# Mutations in a minibinder against a bacterial hemerythrin-like domain-containing protein

Target sequence: MPLIEWDENFSVNIDRIDREHRKLIGLINQLHEAMLEQKAQKAMTAIVTEMVDYAQTHFATEELYMEEFRYPDLDLHRVEHQKFIEKTDELRKRVSQGEFVLSLEVMRFLRDWLKGHILGTDKKYAPFLNENGIT

Starting binder, 92 residues: NELRRLLDGLIAAIREFAKMVPKDGRNKIYLYIDNAKRYFKNGDLVSVVEELVKIAMEVDKFGKENPENIEDAISTFERIGYVAFEIELAAQ

Computed backbone of the complex, before any changes:
């Protein structure tokens, strides 16, 4: 039973972006599974690293679409992306330095940010990009 | 009902772990357990999570000071994280 189940409310009606969002959600569900199995400390470095790496690629895709079609709120959207990267880099550094990082704190950040971003901020660009032929 | 079972199981595990902890840290852990139980009875799930985080900090401190017990400390620390997260979800 995954922590976050994909449903159509997550969709931005853009196949590539929806696939990338499902991958990010999958990484959150993997961390939750590691918590259930009491392996979160072992798994955390790998999952956070993969999250950072994949999120950077995903954000570049979103920003390219928004820039190509001159989405008015691109700069505000980029600020949210930058905040995520900065926070996840901080977490990655703490974990790599051998700190015990409480999984509650990591999940609180990842789950809340990702759902808020996908269900809120990304949904704002969806009609704009769809009207410009991006599906 | 499910949250109560999770919390009771966690508290039992923490009490067993606390037997290894020197008196000052052990007394803090017992105090935080008592607080968490009181907050849970009153329906204050946010404060329950806060007390569990305090226990996790004592477990982390013990593990760093006692490397021969690091696996027990990690196990307890991870279980606290899971149960605290589940309680926090229920509070939302």

The site on the target combined a helical stretch and short loop from His32 to Gln41, a hydrophobic loop from Phe100 to Leu102, and the following helix, carrying Leu104, Met107, Arg108 and Arg111. The binder lay across it with helix 4, supported by helix 3. All structures and mutation effects described here came from computation, and none was measured experimentally.

The starting binder served as the first lead.

## Design 1: Glu86Asp

Binder Glu86, on helix 4, hydrogen-bonded to target His32. Shortening it to aspartate was predicted to weaken binding greatly. No reliable complex emerged, so poorer reach toward His32 was only a possible explanation.

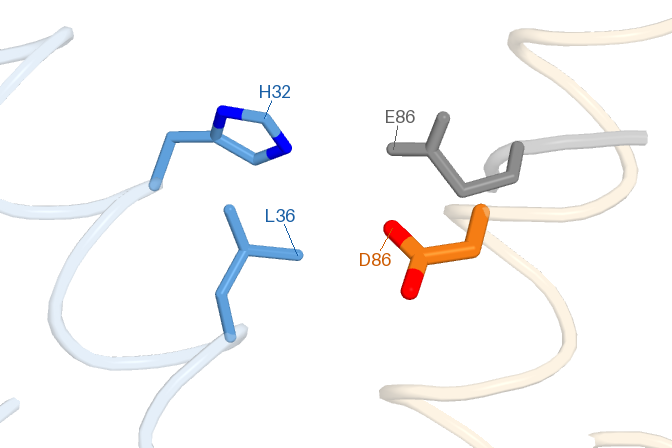
Glu86Asp near target His32 and Leu36, with the old side chain in gray, the new one in orange and target residues in blue. Here and below, any dashes link polar atoms that lie close in one sampled model; the text counts only contacts that most of the models share.

## Design 2: Phe85Ile

Binder Phe85, on helix 4, nestled among target Leu3, His32, Met35, Leu104, Met107 and Arg111. Predicted binding fell sharply with isoleucine, and the binder could not be placed with confidence. A smaller, branched side chain probably could not fill this pocket as the flat ring had.

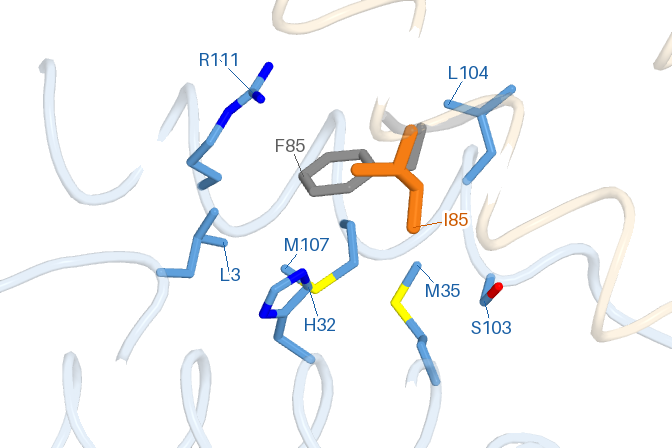
Phe85Ile laid onto the earlier pose, among target Leu3, His32, Met35, Leu104, Met107 and Arg111.

## Design 3: Ala84Val

Binder Ala84, on helix 4, only grazed target Leu104. Valine was predicted to weaken binding severely and gave no dependable pose. It may have crowded a tight space, and its branching also suits helices less well.

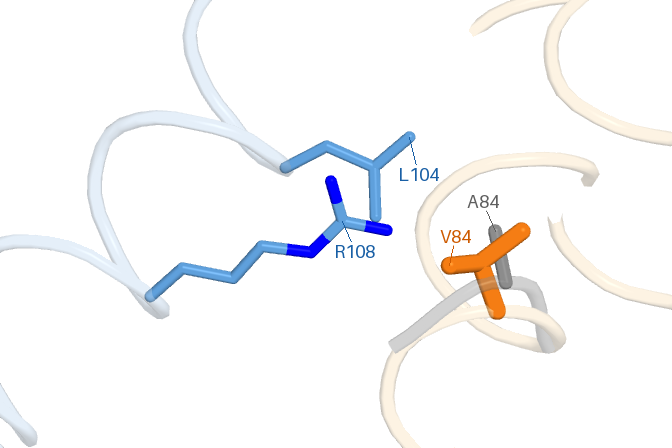
Ala84Val beside target Leu104 and Arg108.

## Design 4: Leu89Gly

Binder Leu89, near the end of helix 4, rested against target Arg111. Removing its side chain was predicted to strengthen binding greatly, and this design became the current lead.

Gly89 made no consistent contact, while binder Lys64 now met target Glu99. Binder Phe85, Glu86 and Glu88 lost their respective contacts with target Leu3, His32 and Leu104. These changes did not readily explain the gain.

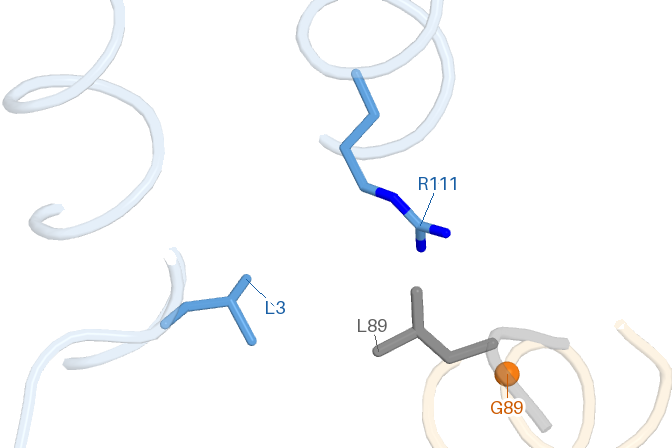
Leu89Gly near target Leu3 and Arg111.

## Design 5: Phe85Tyr

In the current lead, binder Phe85 sat against target His32, Met35, Leu104 and Met107. Adding a hydroxyl made predicted binding much weaker. The binder shifted, Tyr85 found no stable partner, and binder Ala56 left target Leu102. The largely hydrophobic pocket probably had no room or hydrogen-bond partner for the hydroxyl.

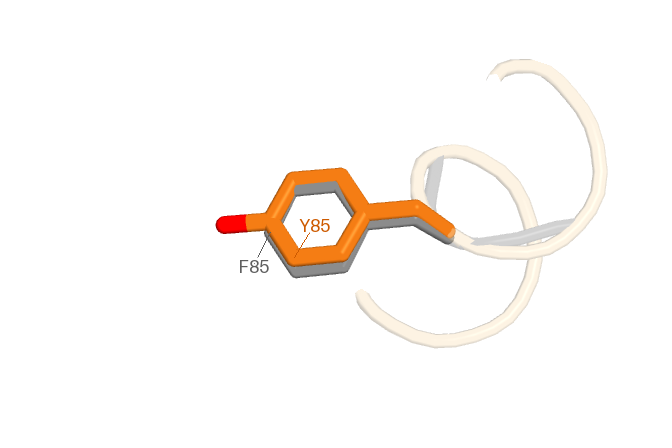
Phe85Tyr with the old binder laid onto the new pose and no target residue near enough to draw.

## Design 6: Lys64Leu

Binder Lys64, on helix 3, lay against target Glu99. Leucine was predicted to weaken binding. It merely brushed target Gly98, so the mutation may have removed a useful attraction between opposite charges.

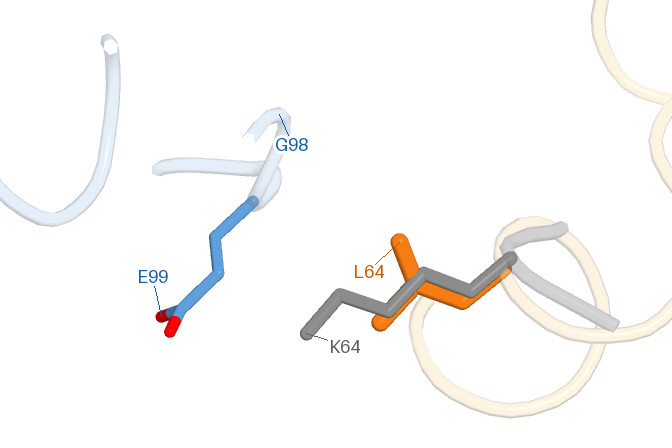
Lys64Leu beside target Gly98 and Glu99.

## Design 7: Ile74Tyr

Binder Ile74, on helix 4, leaned on target Phe100. With tyrosine, modelled binding weakened greatly.

Tyr74 touched target Gln41, Lys42 and Phe100 and hydrogen-bonded to the Lys42 backbone. Binder Phe85 and Glu86 regained target Leu3 and His32, while binder Lys64 lost target Glu99. The added contacts left the decline unexplained, though accommodating a large polar ring may have been costly.

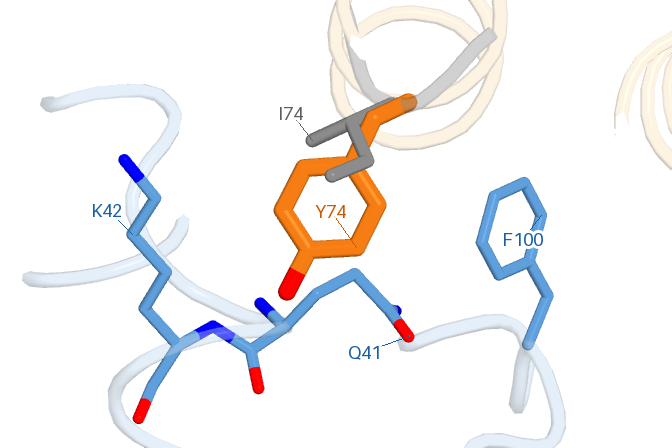
Ile74Tyr with target Gln41, Lys42 and Phe100.

## Design 8: Glu78Asp

Binder Glu78, on helix 4, contacted target Gln38 through Gln41 and hydrogen-bonded to the backbone of Ala40 and Gln41. Aspartate was predicted to strengthen binding and joined Gly89 in the current lead.

Asp78 kept those backbone bonds, gave up target Lys39 and added a hydrogen bond to the Gln41 side chain. Carboxylates suit exposed backbone NH groups at the start of a helix, and the shorter one plausibly sacrificed less flexibility to sit there.

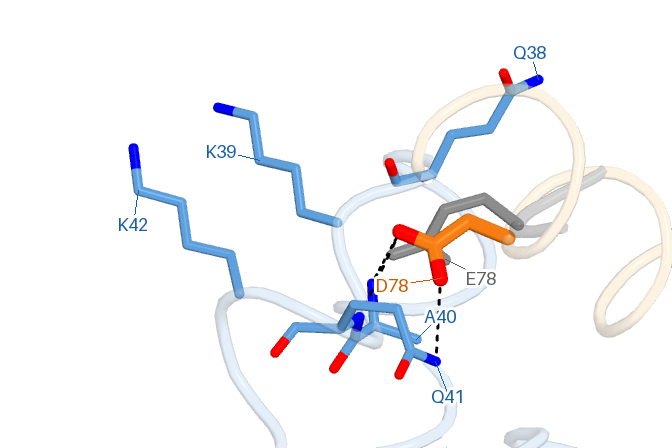
Glu78Asp against target Gln38 through Lys42.

## Design 9: Asp60Ala, Tyr82His and Gly89Leu

Binder Asp60, on helix 3, touched target Phe100. On helix 4, Tyr82 covered target Met35 and Leu36, and Gly89 had no lasting contact. Together the mutations were predicted to strengthen binding, and all were carried into the current lead.

Ala60 and His82 kept the same partners, the restored Leu89 grazed target Leu3 and Arg111, and binder Glu86 regained its bond to target His32. Removing a charge beside hydrophobic Phe100 may have helped, but no single mutation could be credited.

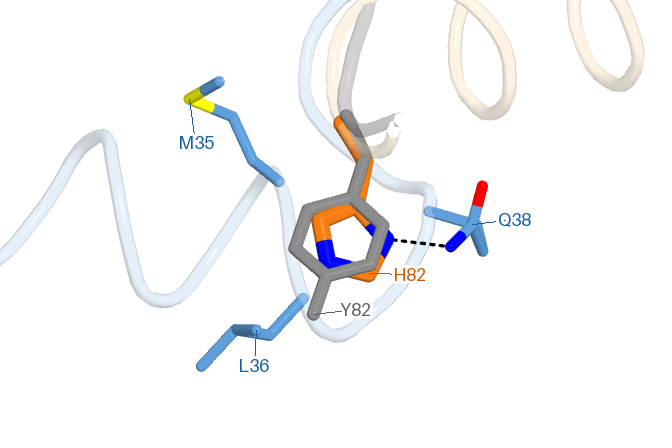
Tyr82His beside target Met35, Leu36 and Gln38.

## Design 10: Asp78Trp, Arg79Gln and His82Val

On binder helix 4, Asp78 bonded to target Ala40 and Gln41, Arg79 touched target Gln38, and His82 met target Met35 and Leu36. The combination was predicted to weaken binding substantially.

Trp78 lay against target Gln41, Met44 and Ser103, Gln79 scarcely reached Gln38, and Val82 retained Met35. Both Trp78 and Val82 made backbone hydrogen bonds with Ser103, while binder Val53 and Ala56 left target Leu102. Losing the carboxylate's bonds was a plausible contributor, although it was not isolated.

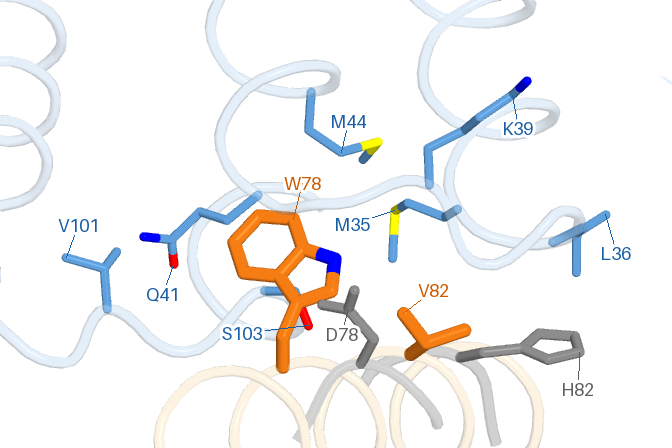
Asp78Trp and His82Val with target Met35, Leu36, Gln41, Met44 and Ser103.

## Design 11: Ala73Gly

Binder Ala73, on helix 4, sat against target Phe100. Predicted binding was essentially unchanged with glycine, and the current lead kept alanine. Gly73 only skimmed the ring, suggesting that the methyl group contributed little.

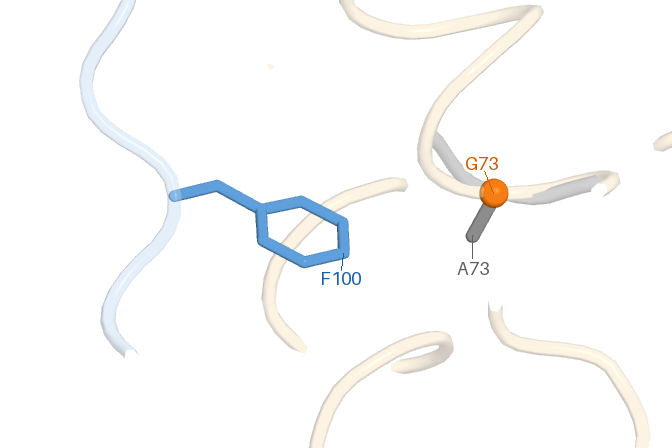
Ala73Gly beside target Phe100.

## Design 12: Gly81Phe

Binder Gly81, on helix 4, lay just within reach of target Met35, Leu102, Ser103 and Leu104. Phenylalanine was predicted to weaken binding by a wide margin.

The ring contacted Leu102 and Leu104, but binder Val53 and Ala56 lost Leu102, and binder Asp78 lost its bond to the target Gln41 side chain. Despite some new peripheral contacts, the bulk probably wedged the surfaces apart.

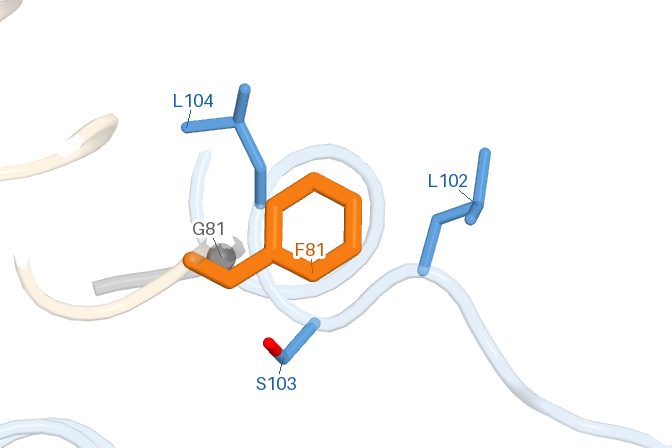
Gly81Phe against target Leu102, Ser103 and Leu104.

## Design 13: Phe77Glu

Binder Phe77, on helix 4, fitted against target Gln41, Phe100, Val101 and Leu102. Glutamate weakened predicted binding.

Glu77 still touched Phe100 and Leu102 and hydrogen-bonded to target Gln41 and Ser103, while binder Glu88 gained a salt bridge to target Arg111. However, binder Val53 lost Leu102 and binder Asp78 lost its Gln41 side-chain bond. The new bonds apparently did not repay placing a charge against a hydrophobic loop.

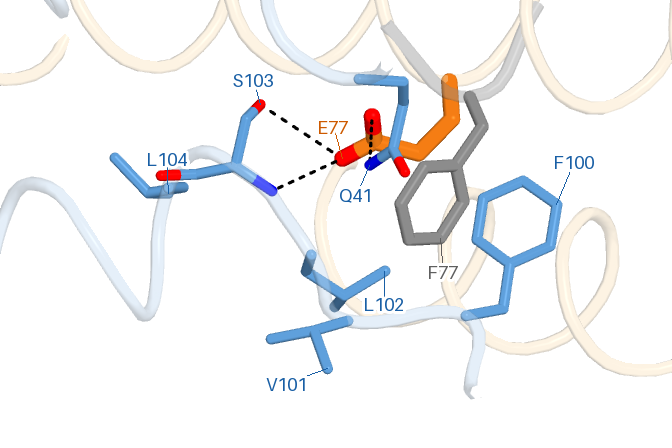
Phe77Glu with target Gln41 and Phe100 through Leu104.

## Design 14: His82Asn

Binder His82 rested on target Met35 and Leu36. The change to asparagine was predicted to weaken binding.

Asn82 kept both partners and binder Lys64 reached target Phe100, but binder Val53 left target Leu102 and binder Asp78 lost its bond to the target Gln41 side chain. A small amide probably covered the hydrophobic patch less well than a ring.

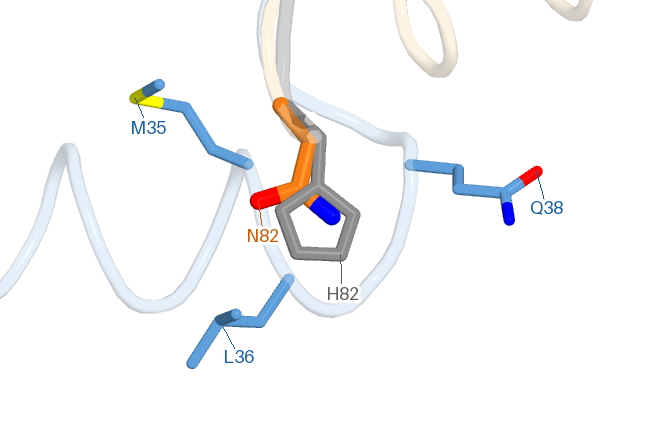
His82Asn beside target Met35, Leu36 and Gln38.

## Design 15: Ala56Phe, Gly81Ser and Phe85Leu

Binder Ala56, on helix 3, touched target Leu102, binder Gly81 lay near target Ser103, and binder Phe85 filled its pocket. Binding was predicted to be far weaker with these mutations.

Phe56 spread over target Phe100 through Leu102, and Ser81 hydrogen-bonded to Ser103. Leu85 gained target Leu36 but missed Leu3, Met107 and Arg111, while binder Ala73 and Ile74 lost Phe100. Crowding at the loop and an underfilled pocket could both have contributed.

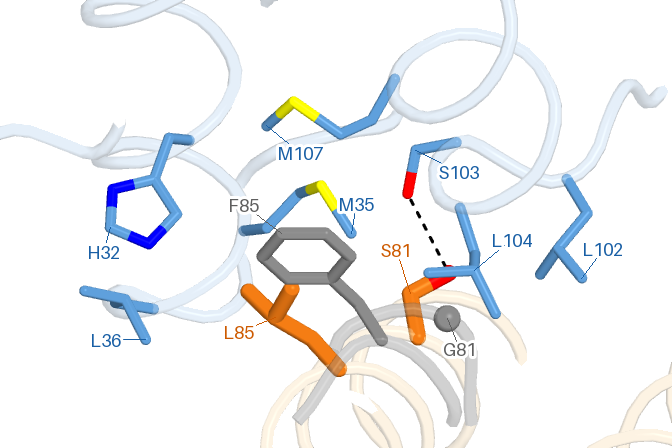
Phe85Leu and Gly81Ser with target His32, Met35, Leu36, Ser103, Leu104 and Met107.

## Design 16: Ala73Tyr, Ala84Phe and Leu89Ala

Binder Ala73 contacted target Phe100, binder Ala84 grazed target Leu104, and binder Leu89 brushed target Leu3 and Arg111. This set was predicted to weaken binding heavily and yielded no trustworthy complex. The rings may not have fitted where alanines had, but the effects could not be separated.

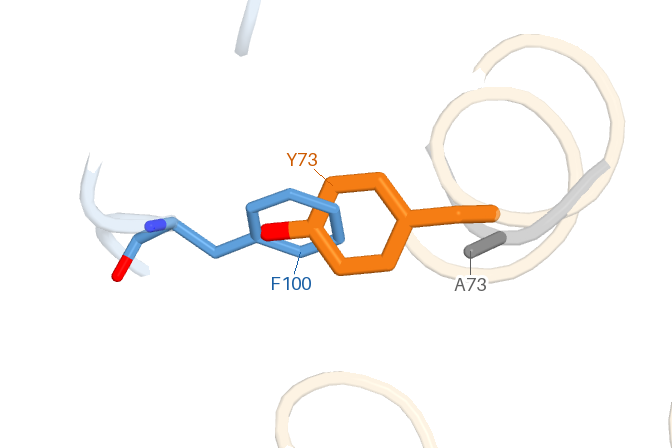
Ala73Tyr laid onto the earlier pose, beside target Phe100.

## Design 17: Ala60Val, Asp78Ser and Phe85Leu

Binder Ala60 touched target Phe100, binder Asp78 bonded to target Ala40 and Gln41, and binder Phe85 occupied the pocket beside target Met107. Predicted binding weakened drastically, and the binder's placement was uncertain. Giving up both the carboxylate and the ring was a likely cause, though valine may also have mattered.

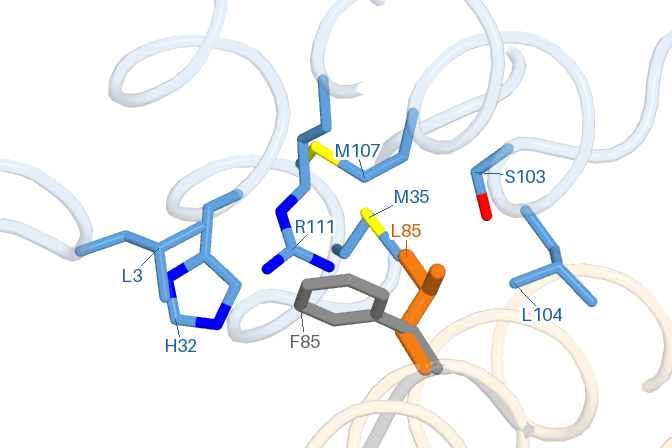
Phe85Leu laid onto the earlier pose, among target Leu3, His32, Met35, Leu104, Met107 and Arg111.

## The resulting binder

Design 9 ranked best overall: NELRRLLDGLIAAIREFAKMVPKDGRNKIYLYIDNAKRYFKNGDLVSVVEELVKIAMEVAKFGKENPENIEDAISTFDRIGHVAFEIELAAQ

It differed from the start by Asp60Ala, Glu78Asp and Tyr82His, and was predicted to bind much more strongly, through a confidently modelled interface.

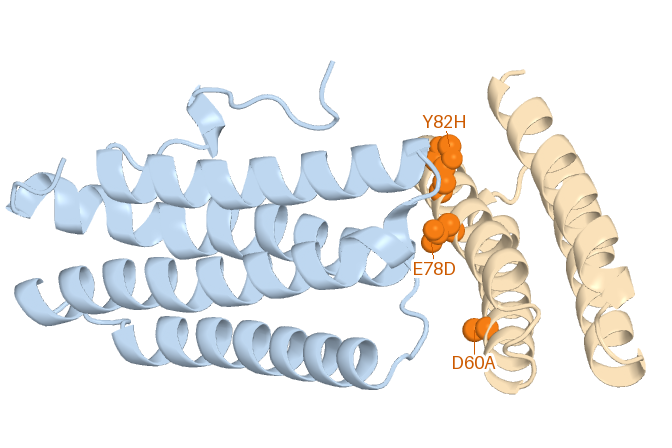
The final complex, with the target in pale blue, the binder in pale orange and side chains that differ from the start as orange spheres.

## What the predictions favored

The predictions favored phenylalanine at binder position 85, in the pocket around target Met35, Leu104 and Met107, and a short carboxylate at 78, facing the backbone of target Ala40 and Gln41. Phenylalanine was preferred to glutamate at 77, against the target's hydrophobic loop, and histidine to asparagine at 82.

Compact nonpolar binder residues at 53, 56, 60, 70, 73 and 74 surrounded target Phe100 and Leu102. At the edges, binder Glu50 and Glu88 formed salt bridges with target Arg108, binder Gln92 bonded to target Arg111, and binder Glu86 reached target His32. Glutamate was favored over aspartate at 86 and lysine over leucine at 64, while the evidence at 89 was mixed.

The predictions argued against replacing binder Phe85, even with tyrosine, and against adding bulk at 74, 81 or 84. They favored a close fit with small residues at 81 and 84, and new contacts alone were no assurance of stronger modelled binding.